An aspartate flanked by leucines sits on a helix at the heart of this site, with more aspartates toward either end and a proline-bearing loop alongside. The target is a response regulator from Pelagibacterium, possibly just one domain of it, and the binder is an 86-residue minibinder. Every structure and binding outcome here is a computer prediction, with nothing measured.

Target: MKTVNTNGAVLVVEDDPLVRLDMALALSDAGFAVIEAGSADEAIDILAEREHIGLVFTDVEMPGLRNGLDLADLVEKTRPDVPVLVTSGRDPAKGVDRTRFFAKPYDPRAVIARARALTHKRRRNDLYA

Starting binder: HIPTPEEIRRIEIYAMFGTFERLIPEAIEKYADVTVAHAYFKKRAEETGDEYDKTEAATSAATAEYLVGAYKRMQRRYARLEAELQ

On the binder's first helix, Phe20 rests against target Leu21 and Leu25, and Leu23 against target Pro17, Leu18 and Leu21. Binder Lys30 forms a salt bridge with target Asp16, which also has the like-charged binder Glu26 nearby. On the second helix, Tyr66, Ala70 and Arg73 surround that central aspartate, target Asp22. Binder Ala62 touches target Pro105, while Arg77 and Arg80 pair with target Asp29. Each step makes one swap in the current lead, the best binder so far.

The K30R variant is predicted to engage the target more strongly than the starting binder. Arginine keeps lysine's salt bridge to target Asp16 and adds contact with Leu18. Its longer reach and flat tip plausibly let it serve both an acidic and a greasy neighbour. K30R becomes the current lead.

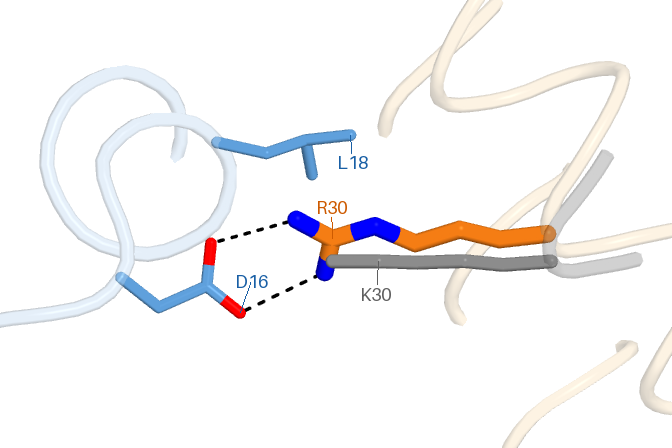
K30R beside target Asp16 and Leu18, with the old side chain in gray, the new one in orange and target residues in blue. Here and below, any dashes link polar atoms that lie close in one sampled model; the text counts only contacts that most of the models share.

A70K probably leaves the binder holding the target far less tightly. Alanine sits against target Asp22, and lysine adds a salt bridge to it while reaching Leu18 and Val19. However, binder Tyr66 loses its hydrogen bond and packing with Asp22. The long side chain seems to crowd an arrangement worth more than the new charge pair.

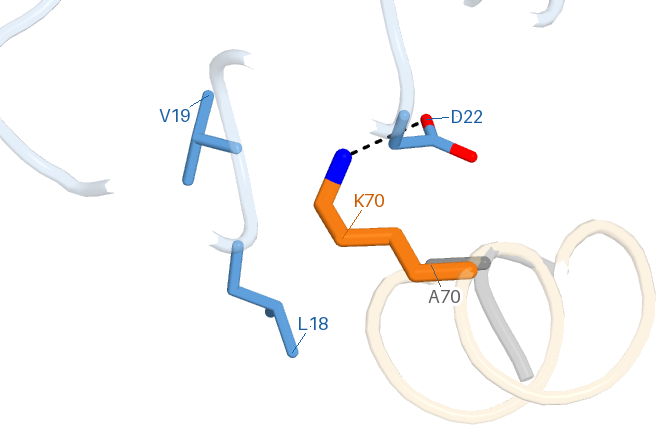
A70K with target Leu18, Val19 and Asp22.

With R77K, predicted affinity stays about where it is. Lysine still lies against target Leu25 but drops arginine's salt bridge to Asp29. That bridge appears dispensable, perhaps because binder Arg80 also serves Asp29. The current lead keeps Arg77.

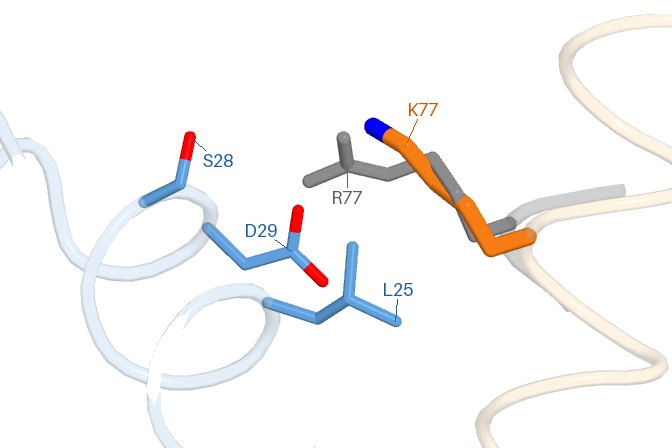
R77K with target Leu25, Ser28 and Asp29.

The R30Y variant binds far more weakly than the current lead in the model. Tyrosine touches target Asp16 but gives up both the salt bridge and the Leu18 contact. Binder Tyr66 also moves, trading its packing against target Asp22 for contacts with Val19 and Tyr106. Since lysine and arginine both do better here, positive charge is the likely requirement.

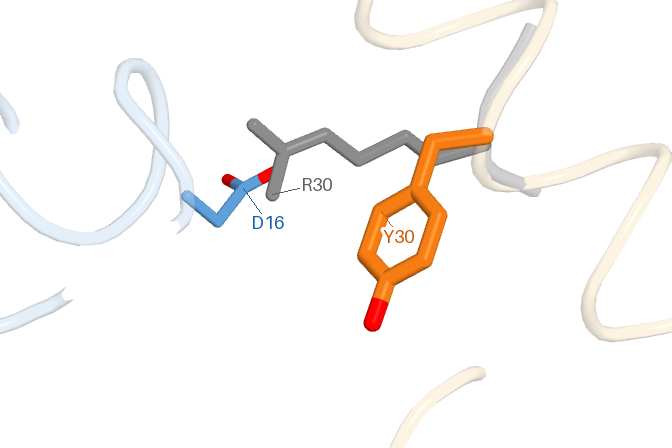
R30Y with target Asp16, the old binder laid onto the new pose.

I11L likely loosens the binder's grip. Neither isoleucine nor leucine makes steady contact with the target. Elsewhere, binder Tyr66 picks up target Val19 and binder Glu26 moves away from target Asp16, but these changes don't explain the loss.

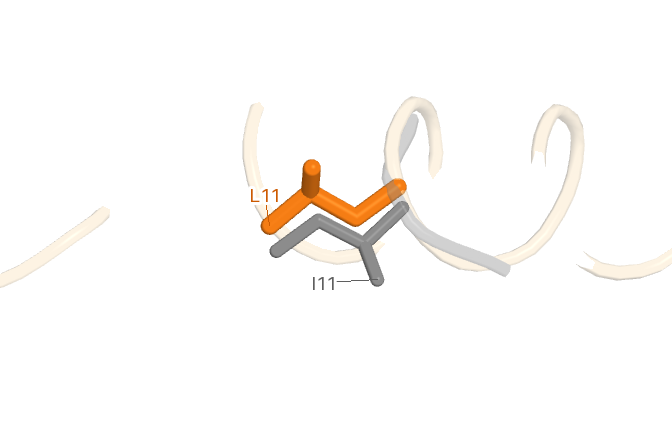
I11L, the old binder laid onto the new pose, with no target residue close enough to draw.

F20W weakens predicted affinity. Phenylalanine lies across target Leu21 and Leu25, whereas tryptophan finds no steady contact and the pose shifts. Binder Leu23 loses target Leu21, and binder Arg30 loses target Leu18 while gaining a bridge to Asp15. The larger ring may simply not fit against this pair of leucines.

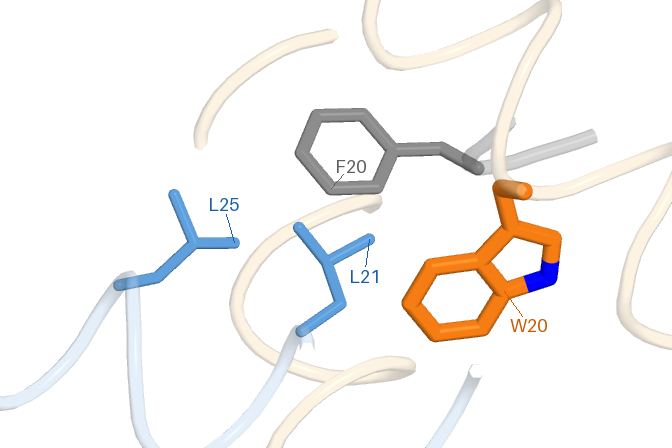
F20W with target Leu21 and Leu25.

The L23Y variant is modelled as engaging the target far less strongly than the current lead. Leucine nestles among target Pro17, Leu18 and Leu21, and with tyrosine the complex has no reliable placement at all. There are no new contacts to inspect, though a rigid ring with a polar tip could be awkward in this nonpolar spot.

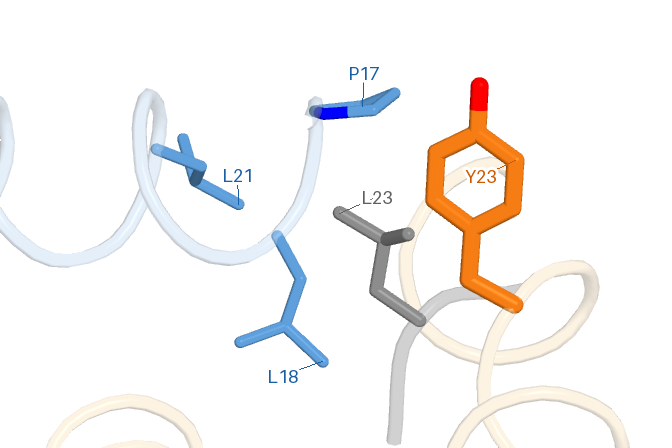
L23Y with target Pro17, Leu18 and Leu21, the variant laid onto the earlier design's pose.

R80T probably leaves binding about as tight as before. Arginine's salt bridge to target Asp29 disappears, and the short threonine makes no lasting contact. As with R77K, one bridge to Asp29 looks expendable, although neither step tests removing both. Arg80 stays.

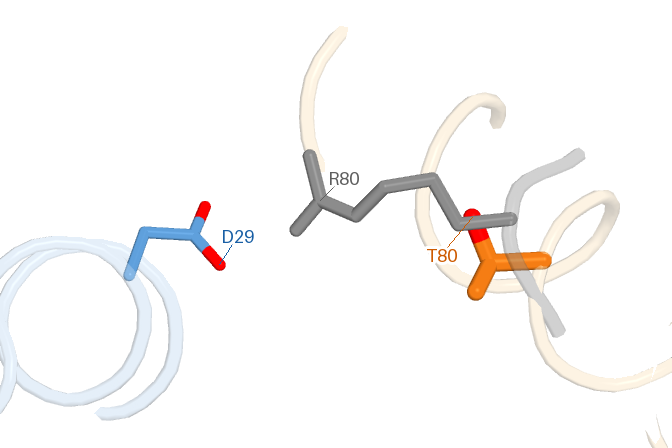
R80T with target Asp29.

For R73W, computed affinity drops sharply. Arginine forms a salt bridge with target Asp22 and touches Pro108, while the tryptophan variant gives no trustworthy pose. Lost charge, added bulk or both could be responsible.

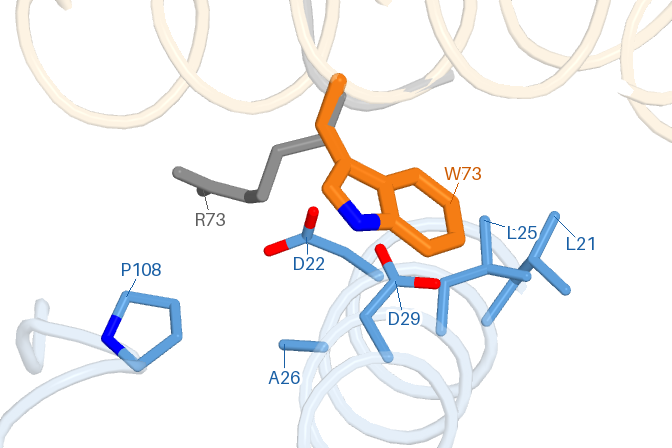
R73W with target Leu21, Asp22, Leu25, Ala26, Asp29 and Pro108, the variant laid onto the earlier design's pose.

The M74I variant is expected to bind less strongly than the current lead. Methionine only grazes target Leu21 and Leu25, while isoleucine presses against Leu18, Leu21 and Asp22. The pose shifts, separating binder Arg30 from target Leu18 and binder Ala62 from target Pro105. The branched side chain seems to buy local contact at the expense of the overall fit.

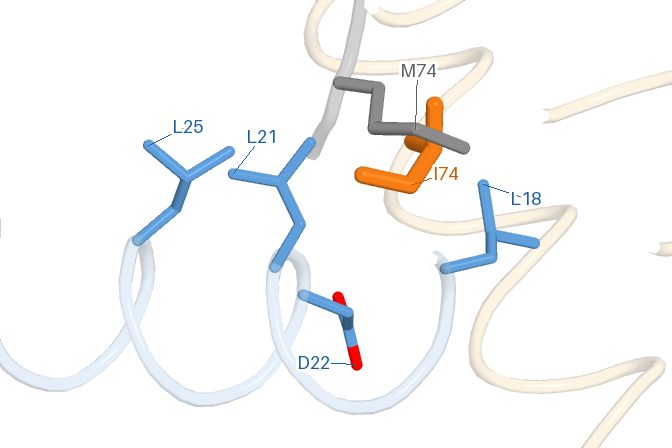
M74I with target Leu18, Leu21, Asp22 and Leu25.

F20L probably tightens binding. Leucine only brushes target Leu21 and Leu25, which phenylalanine contacts fully, but its neighbours adjust. Binder Met16 now meets target Leu21, and binder Glu26 settles against target Leu18, away from the like charge of Asp16. Binder Leu23 lets go of target Pro17. Together with F20W, this suggests that less bulk here lets the helix seat better. The current lead is now K30R+F20L.

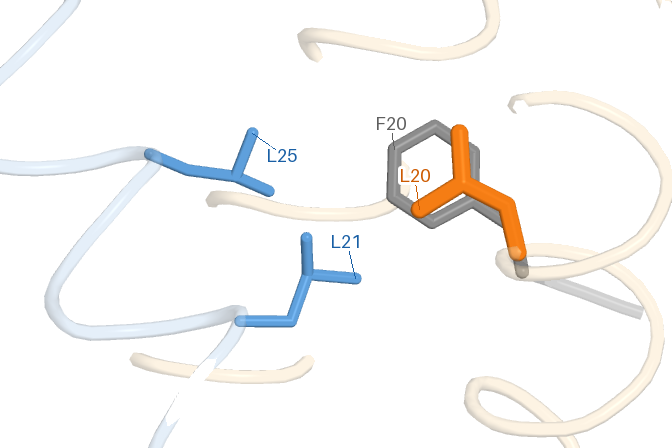
F20L with target Leu21 and Leu25.

A27G cuts predicted affinity steeply. Alanine and glycine both make only glancing contact with target Leu18, yet the pose shifts and binder Glu26 and Arg30 both lose that leucine. New links from binder Glu56 to target Arg90 and from binder Thr59 to the backbone of target Gly89 don't compensate. Glycine's flexibility may unsettle the helix where it meets Leu18.

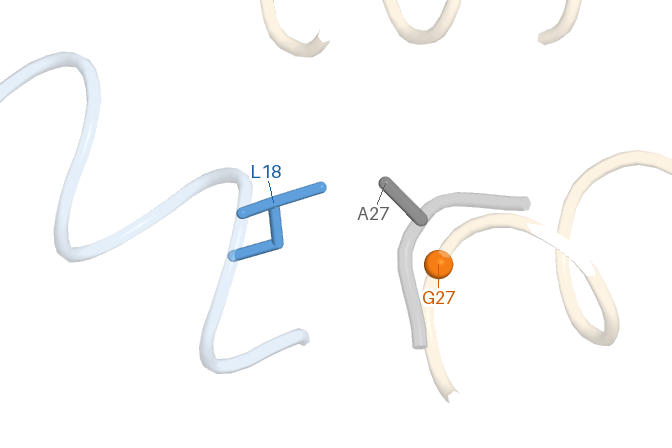
A27G with target Leu18, the old binder laid onto the new pose.

In the model, the R22V variant engages the target about as strongly as the current lead. Neither side chain at binder position 22 has a steady target partner, which fits the indifference to both charge and shape. The swap is not carried forward.

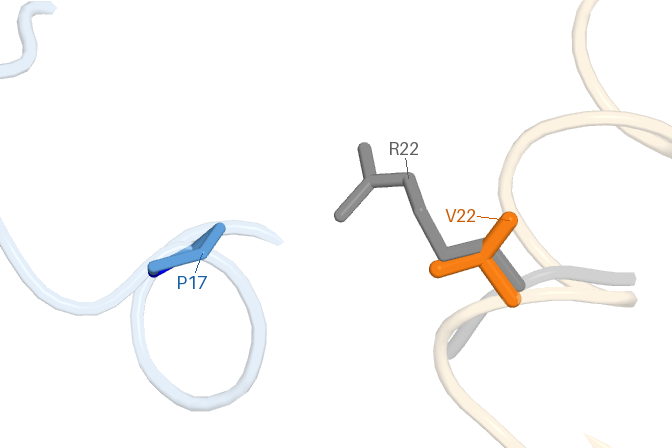
R22V with target Pro17.

R73I likely leaves the binder attached far less tightly. Isoleucine cannot replace arginine's salt bridge to target Asp22, and no dependable pose emerges. Because isoleucine is much smaller than tryptophan, excess bulk alone is an unlikely explanation for the losses at this position.

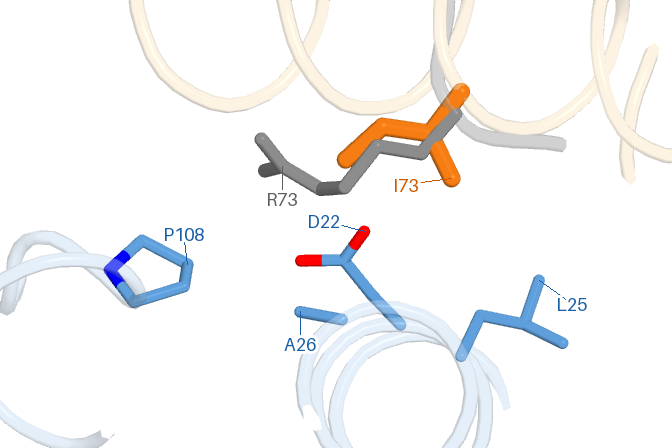
R73I with target Asp22, Leu25, Ala26 and Pro108, the variant laid onto the earlier design's pose.

L23M leaves predicted affinity essentially as is. Methionine keeps leucine's contacts with target Leu18 and Leu21 and also reaches Pro17. A flexible nonpolar chain apparently suits this patch, but the added contact brings no clear gain, so Leu23 stays.

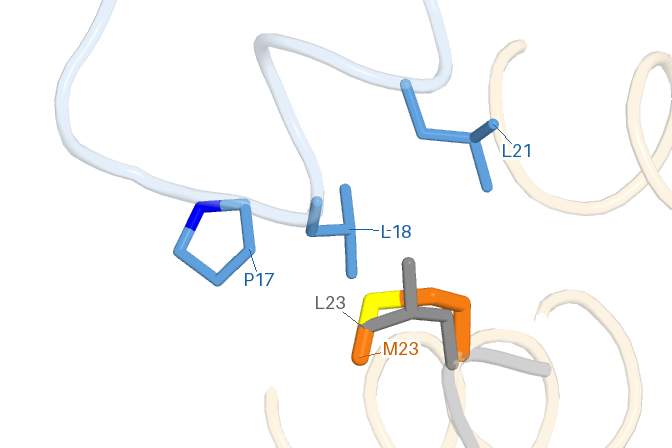
L23M with target Pro17, Leu18 and Leu21.

The R73M variant is computed to bind far more weakly than the current lead. The salt bridge to target Asp22 is gone, and the model cannot place the binder with confidence. Methionine is long and flexible like arginine, so its result, alongside those of tryptophan and isoleucine, points to the charged tip as what matters.

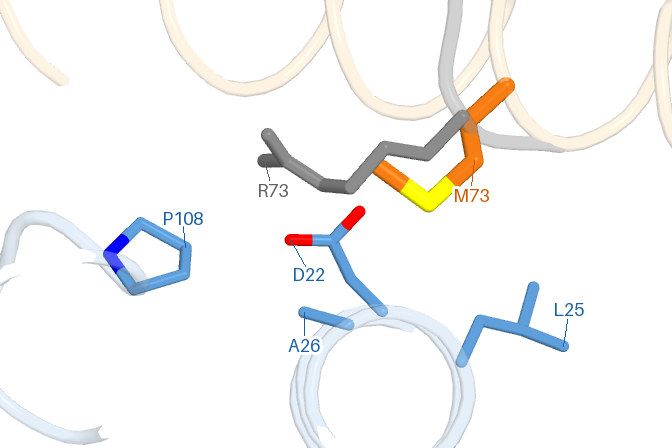
R73M with target Asp22, Leu25, Ala26 and Pro108.

A27E probably makes binding less tight. Glutamate makes fuller contact with target Leu18 than alanine does, but binder Glu26 loses its own contact there, and binder Met74 moves against target Leu18 and Asp22. An extra acid may be unwelcome on this acidic, greasy surface. With glycine also worse, alanine seems to offer a useful mix of small size and helix stability.

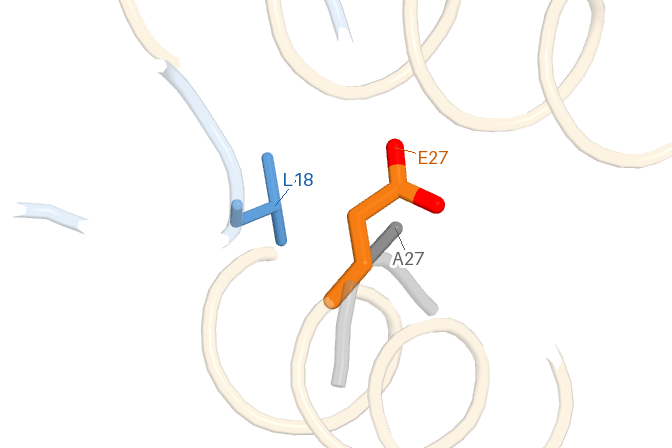
A27E with target Leu18.

L23R lowers expected affinity. Arginine reaches target Pro17, Leu18 and Leu21, just as methionine does, so the contacts alone don't account for the difference. The likely cost is placing a charge among nonpolar residues.

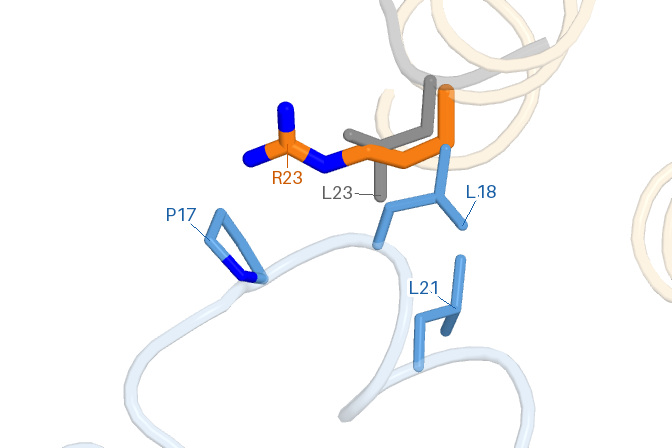
L23R with target Pro17, Leu18 and Leu21.

The best design overall is K30R+F20L, predicted to bind far better than the starting binder and with a confidently modelled interface.

Final binder: HIPTPEEIRRIEIYAMFGTLERLIPEAIERYADVTVAHAYFKKRAEETGDEYDKTEAATSAATAEYLVGAYKRMQRRYARLEAELQ

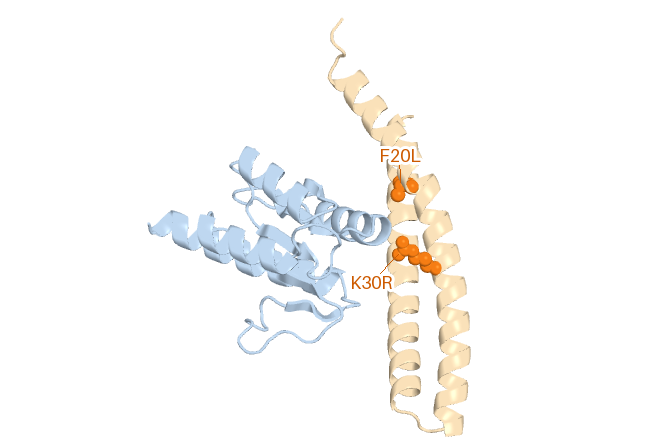
The whole final complex, with the target in pale blue, the binder in pale orange and the side chains that differ from the start as orange spheres.

The predictions favor a binder that answers the target's aspartates with well-placed positive charges. Target Asp22 wants arginine at binder position 73, with a small Ala70 apparently leaving room for Tyr66 to hydrogen-bond. Target Asp16 wants a basic residue at position 30, preferably arginine, which also covers Leu18. Target Asp29 is more forgiving, since the bridge from either binder Arg77 or Arg80 can go on its own.

Over the target's leucines, the predictions favor moderate nonpolar side chains: leucine at binder position 20, leucine or methionine at 23, and alanine at 27, with Met74 and Ile11 left alone. They argue against nonpolar replacements at 73, large rings at 20, 23 and 30, charge at 23, lysine at 70, and glycine or glutamate at 27. Above all, extra contact at one position tends not to pay when it pulls the neighbouring residues off their partners.